Side-chain substitutions in a minibinder against a Dabb family protein

The surface that the binder covers on its target, a Dabb family protein from Acidobacteriota, combines exposed helical residues with a largely hydrophobic pocket between helices and strands. All structures and binding outcomes here come from computer prediction rather than laboratory measurement.

Target sequence: MIRHIVLFKFNSNVTEAERAAVVAGFKAMPAAIAEIRDLEAGLNVVASPRAYDLALIVTFANRQDLERYVTHPAHLPAAQRGIDACAHIVSVDYETMH

Starting binder, 71 residues: MIKVRARSLEEAVEKLKEYVRILRRYSIESEREVRDGYEVYVRDEEGNEIELYVREASGEEVRKLLLLFRI

Computed backbone of the complex, before any changes:
Amino acid sequence: MIRHIVLFKFNSNVTEAERAAVVAGFKAMPAAIAEIRDLEAGLNVVASPRAYDLALIVTFANRQDLERYVTHPAHLPAAQRGIDACAHIVSVDYETMH
Amino acid sequence: MIKVRARSLEEAVEKLKEYVRILRRYSIESEREVRDGYEVYVRDEEGNEIELYVREASGEEVRKLLLLFRI
Repeated sequence: MIRHIVLFKFNSNVTEAERAAVVAGFKAMPAAIAEIRDLEAGLNVVASPRAYDLALIVTFANRQDLERYVTHPAHLPAAQRGIDACAHIVSVDYETMH
Repeated sequence: MIKVRARSLEEAVEKLKEYVRILRRYSIESEREVRDGYEVYVRDEEGNEIELYVREASGEEVRKLLLLFRI
């Protein structure tokens, strides 16, 4: 399987309501995107100078399903909302058994 | 070198969909503002390169567009 992890740091002017909308947008994707095997999205609860604010964790069967996900019509609006709200975004993709 | 020219951010997204493998993991080699748009050159770990030009777009808009393929 492929595990896709994205970490987000919000702009300083992004409200709690806007942060929640970004999370809700990601959590809505599995209903529309069959390639998603599993999805978690969560806001950070531990303050630290090194901490990011939001994690998105998505599991795919293979690389092809990840590629279909990134161009899926339901992904683009959710991804755009996250991008517009964030100052920094980093990611990792790795192979896993589960 | 793959050359992609787009008249808008929306057109750029559509044209870039066939290059997802490159755009999933890239580094920006160079970028610049031009008279009526923005140019960016990206390279993946295999040495595949894309020259992207988007008309009437800012650098911030183009960089955000490229991030869509990584989220």

The binder's first helix lies against target L66, E67, V70 and T71, and its second against target A79, Q80, I83 and D84. Its last residue, I71, reaches into the pocket. Each design is made from, and compared with, the template, meaning the best sequence so far. Substitutions always refer to the binder.

1. L68K and R70N alter the second helix, where L68 packs against target A79, Q80 and I83, and R70 grazes target H4, V6 and S91. Predicted binding is essentially unchanged, and the template stays. K68 loses A79 but retains I83 and hydrogen-bonds to Q80, perhaps an even exchange, while N70 remains peripheral.

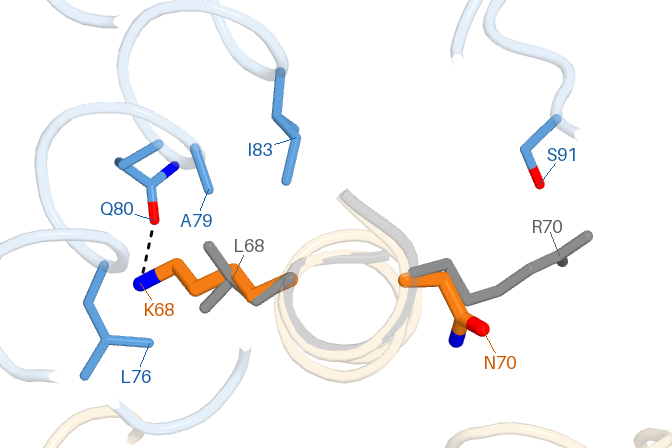
L68K and R70N near target L76, A79, Q80, I83 and S91, with old side chains in gray, new ones in orange and target residues in blue. Throughout, dashed lines are the polar contacts of just the one model drawn; some don't hold up in repeat predictions, and the text doesn't count them.

2. R21S and R24M replace two arginines in the first helix, R21 forming a salt bridge with target E67 and R24 resting on target L66. Computed binding goes up, and this becomes the template. S21 gives up the bridge, but M24 spreads across target L66, E67 and V70, and binder V20 gains target T71. Broader nonpolar packing plausibly outweighs an exposed ion pair.

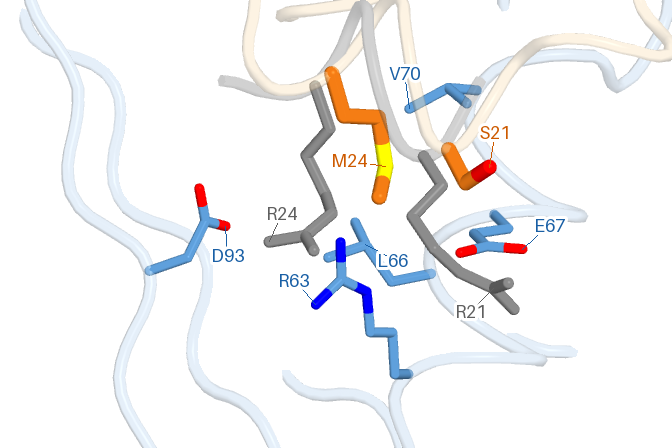
R24M and R21S with target R63, L66, E67, V70 and D93.

3. The next design combines V13L, V20K, R25Y and F69V. In the template, V13 and R25 brush target L76 and R63 respectively, V20 packs on target E67, V70 and T71, and F69 meets target T71. Predicted affinity is lower, so the template stands. Although L13 packs on L76 and K20 forms a salt bridge with E67, binder positions 20 and 24 both lose target V70, which V69 only skims. Y25 has no stable partner. The thinner cover over V70 may explain the decline.

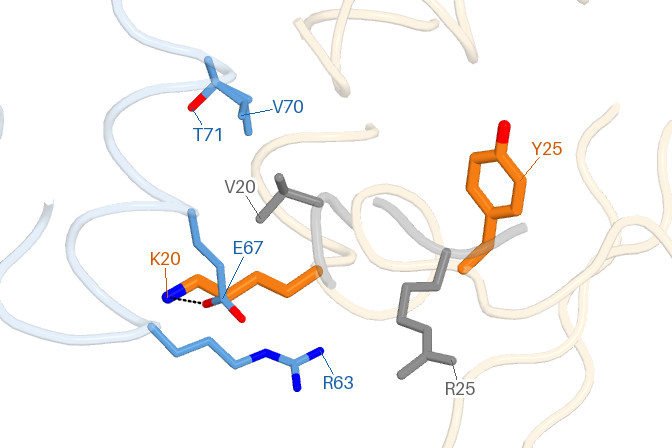
V20K and R25Y with target R63, E67, V70 and T71.

4. K64I and I71L are tested together. K64 lies on target I83 and pairs with target D84, while I71 packs among target F8, F26, A79, I83 and I89 and hydrogen-bonds through its backbone to target H4 and Y69. The design is expected to be a much weaker binder and is dropped. It cannot be placed reliably on the target. Isoleucine cannot form the salt bridge, and leucine's different branching may fit the pocket poorly; either could be responsible.

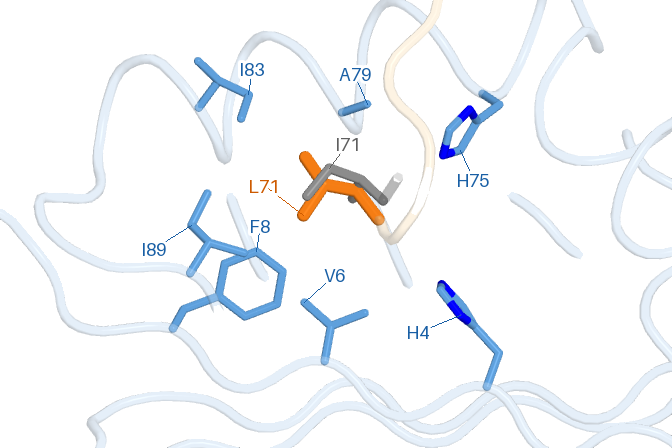
I71L with target H4, V6, F8, H75, A79, I83 and I89.

5. S21E, K64G, L67V and F69I change a residue that skirts target R63 and E67 (S21), the partner of target D84 (K64), and side chains resting on target I83 (L67) and T71 (F69). Predicted binding is far weaker, and none is kept. With no dependable complex, explanations are tentative: glycine removes the salt bridge and can destabilize a helix, while E21 could repel target E67.

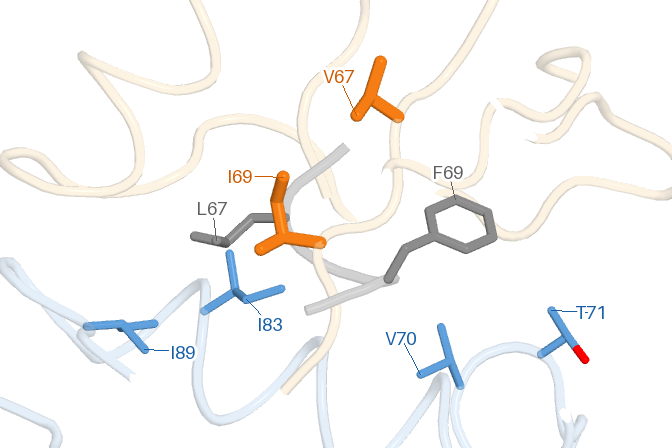
F69I and L67V with target V70, T71, I83 and I89.

6. Y26S changes a loop residue with no lasting target contact, and R70K a residue that only grazes target H4 and V6. Predicted affinity is higher, making this the template. Neither new side chain adds a contact, although binder S21 now hydrogen-bonds to target E67 and binder F69 packs on target V70. Any benefit appears to be indirect.

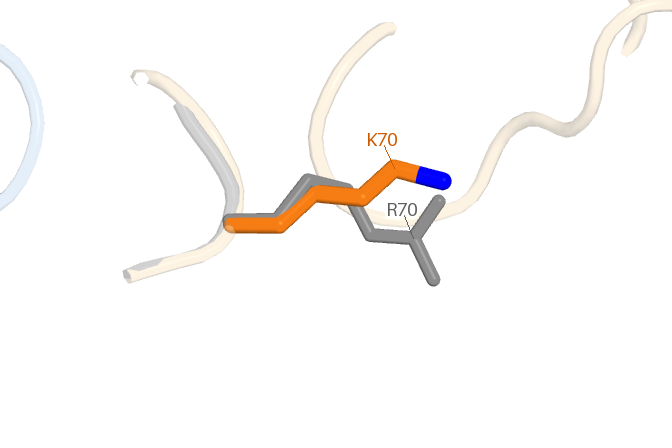
R70K, with no target residue near enough to draw.

7. L67N and K70G fall in the second helix, where L67 contacts target I83 and K70 lightly touches target H4 and V6. Computed binding goes down sharply, and the template is retained. N67 still meets I83 and G70 has no steady contact, but binder I71 loses target F8, F26 and its hydrogen bond to H4. Asparagine and glycine both favor helices poorly, so they may unseat the terminal residue.

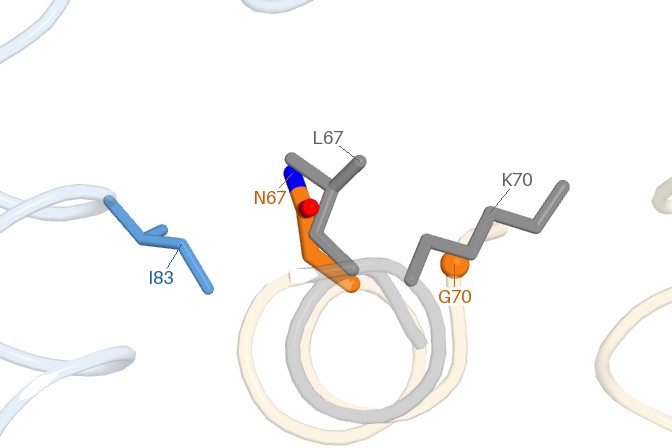
L67N and K70G with target I83.

8. L67F and F69V replace side chains that pack on target I83 and V70, respectively. Predicted binding is much weaker, and the pair is discarded. Both contacts survive and F67 also reaches target I89, while binder V20 loses target V70. These small shifts do not readily explain so large a decline.

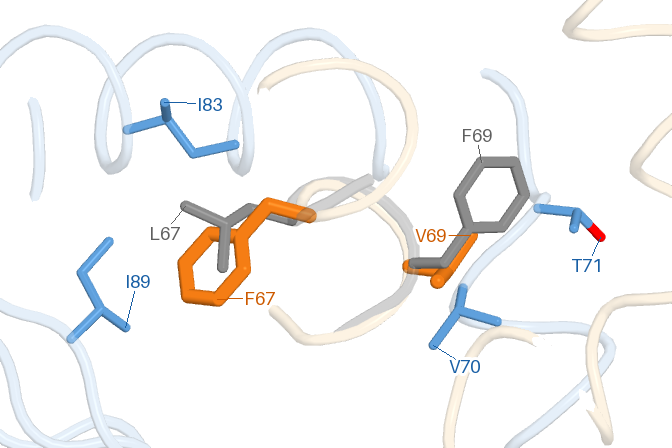
L67F and F69V with target V70, T71, I83 and I89.

9. V20E, L67E, F69E and I71E put glutamate in place of the residues covering target E67, V70, T71 and I83 and occupying the pocket. Predicted affinity is far lower, leaving the template in place. No credible binding arrangement emerges, probably because burying carboxylates against nonpolar surface is costly and E20 would face the like charge of target E67.

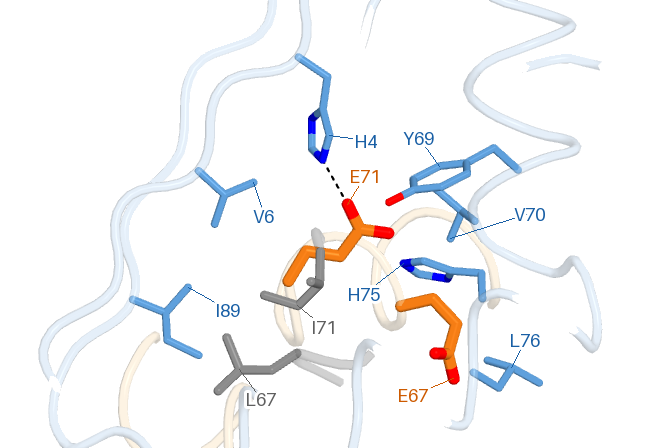
I71E and L67E with target H4, V6, Y69, V70, H75, L76 and I89.

10. V20I enlarges the residue against target E67, V70 and T71, and L67K puts a charge on the one against target I83. The result is expected to be a weaker binder and is set aside. Both residues keep their partners, but the binder S21 hydrogen bond disappears and binder F69 moves from target V70 to T71. Lysine may cover I83 less well than leucine, although the extra bulk of I20 could also contribute.

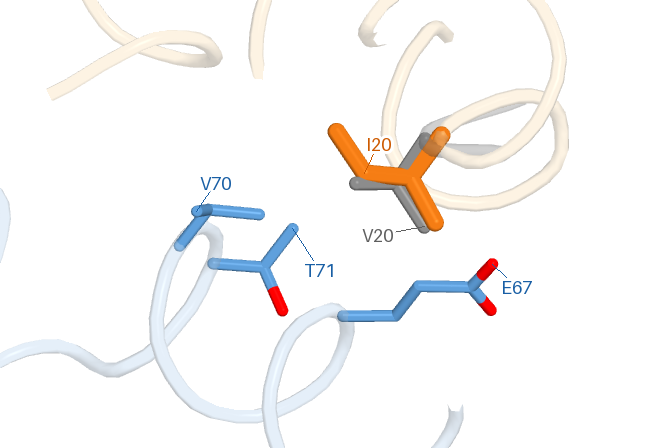
V20I with target E67, V70 and T71.

11. V13T alters a marginal contact with target L76, and I71V shortens the pocket residue, which touches target F8, F26, A79, I83 and I89. Computed binding goes up, and both substitutions enter the template. T13 has no steady contact, while V71 keeps the backbone hydrogen bonds to target H4 and Y69 and all the packing except I89. Valine may sit more comfortably, though its effect cannot be separated from that of T13.

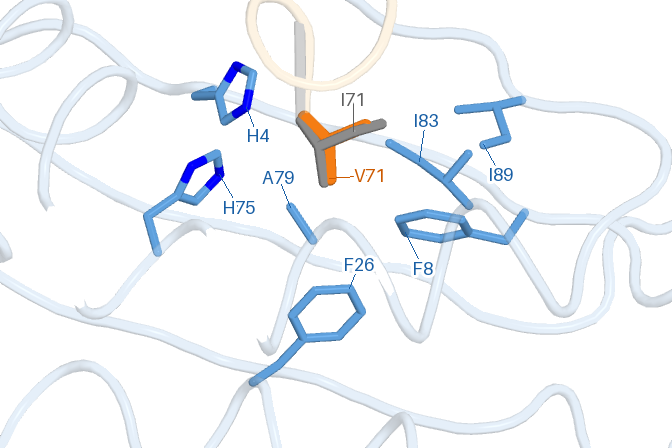
I71V with target H4, F8, F26, H75, A79, I83 and I89.

12. S27E and E29I lie in the binder's second strand, S58T in a loop and L65V in the second helix; none of the original residues holds a target contact. Predicted binding is stronger, and this design becomes the template. The replacements also stay clear of the target, so contacts offer no explanation. Better support for the binder's own fold is one possibility, since isoleucine suits a strand.

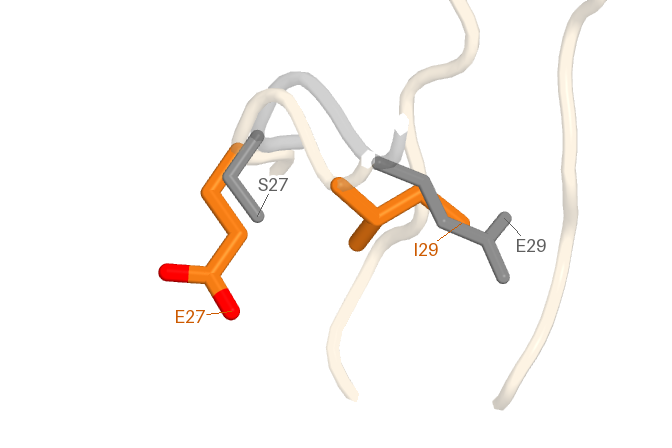
S27E and E29I, with no target residue close enough to show.

13. K17L, K64F, F69D and V71H affect the packing on target T71 (K17), the salt bridge to target D84 (K64), a glancing contact with target V70 and T71 (F69), and the pocket (V71). Computed binding goes down steeply, so the template is unchanged. The binder's position becomes uncertain. Likely liabilities include the lost salt bridge and a larger, polar ring in the pocket.

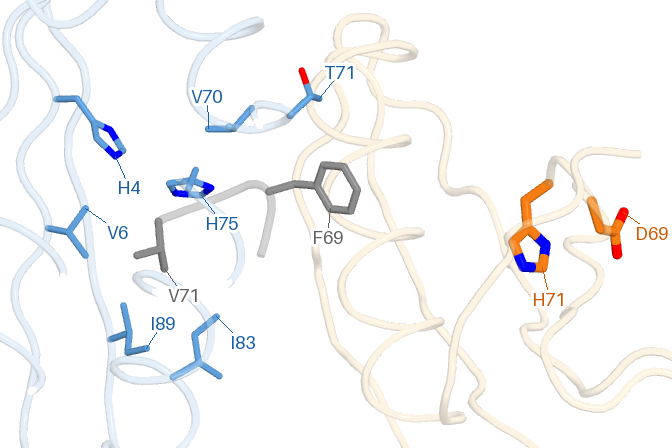
V71H and F69D laid onto the template's pose, with target H4, V6, V70, T71, H75, I83 and I89.

14. K64H and L68R replace the lysine on target I83 and D84 and the leucine now spanning target L76, A79, Q80 and I83. The design is expected to be a far weaker binder and is not adopted. No trustworthy placement is found. Histidine is shorter than lysine and mostly uncharged, so it may fail to pair with D84. Charge at position 68 seems an insufficient explanation, since lysine is tolerated there in design 1.

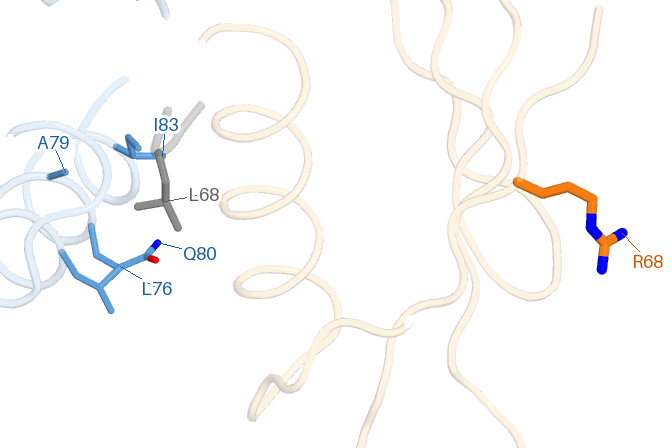
L68R superimposed on the template's pose, with target L76, A79, Q80 and I83.

15. K64R and L68Q revisit the same residues, with their contacts to target I83 and D84 and to the patch from target L76 to I83. Predicted affinity is much lower, and the template remains. R64 preserves both the packing and the salt bridge, whereas Q68 retains only L76. Suspicion therefore falls on the lost cover over Q80 and I83, which both leucine and lysine provide.

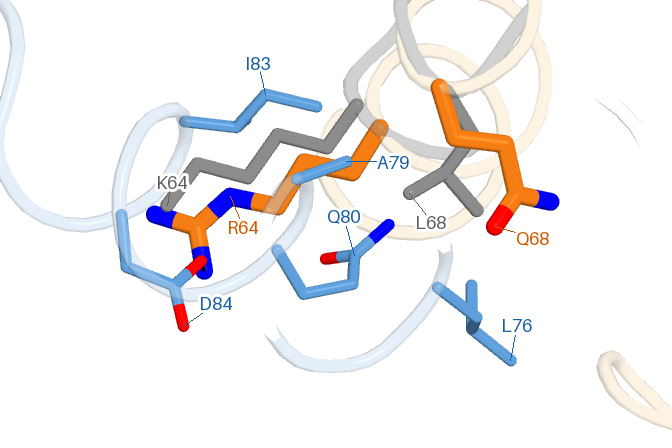
L68Q and K64R with target L76, A79, Q80, I83 and D84.

16. K17T shortens the side chain on target T71, and V71K replaces the valine among target F8, F26, A79 and I83. Predicted binding is far weaker, and neither is carried forward. The modelled complex is too uncertain to interpret, but a long, charged side chain is probably ill suited to this nonpolar pocket.

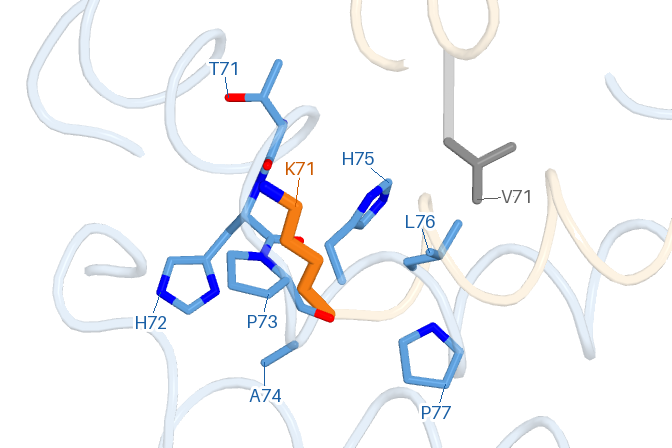
V71K laid onto the template's pose, with target T71, H72, P73, A74, H75, L76 and P77.

17. V20A trims the residue packed on target E67 and T71, and L67F enlarges the one on target I83. Computed binding goes down markedly, and the template is kept. A20 only skims target V70 and T71, while F67 again adds target I89. Lost packing at position 20 may matter, and the similar outcome of design 8 casts doubt on phenylalanine at 67, though it is never tested alone.

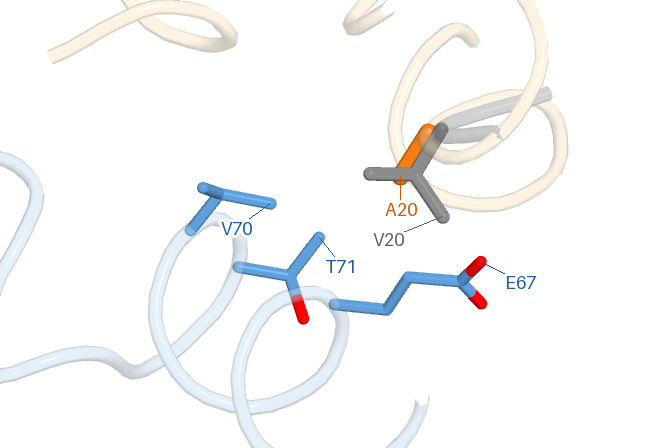
V20A with target E67, V70 and T71.

The best design overall is design 12, which carries V13T, R21S, R24M, Y26S, S27E, E29I, S58T, L65V, R70K and I71V. Its interface is modelled with confidence, and its predicted binding is far stronger than that of the starting binder.

Final binder: MIKVRARSLEEATEKLKEYVSILMRSEIISEREVRDGYEVYVRDEEGNEIELYVREATGEEVRKVLLLFKV

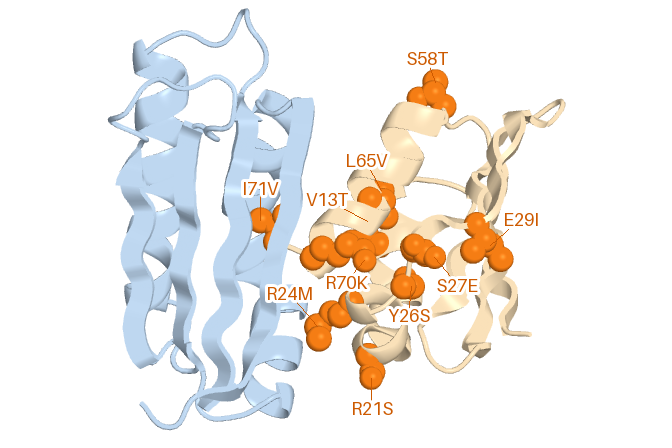
The final complex, with the target in pale blue, the binder in pale orange and side chains that differ from the start as orange spheres.

Because substitutions always come in groups, preferences at single positions remain inferences. The predictions favor a compact, beta-branched hydrophobic residue at binder position 71, valine or isoleucine, packed among target F8, F26, A79 and I83, with its backbone hydrogen-bonded to target H4 and Y69. In the second helix, they favor leucine at 67 and 68 to cover target I83 and its neighbors, with lysine tolerated at 68, and lysine at 64 to pair with target D84. In the first helix, binder V20 and M24 supply nonpolar cover for target L66, E67, V70 and T71, with binder K17 also resting on T71; a salt bridge to E67 appears dispensable.

The predictions argue against charged or bulky residues in the pocket, polar or aromatic replacements at binder position 67, loss of the positive charge at 64, glycine near the end of the second helix, and shrinking or charging position 20.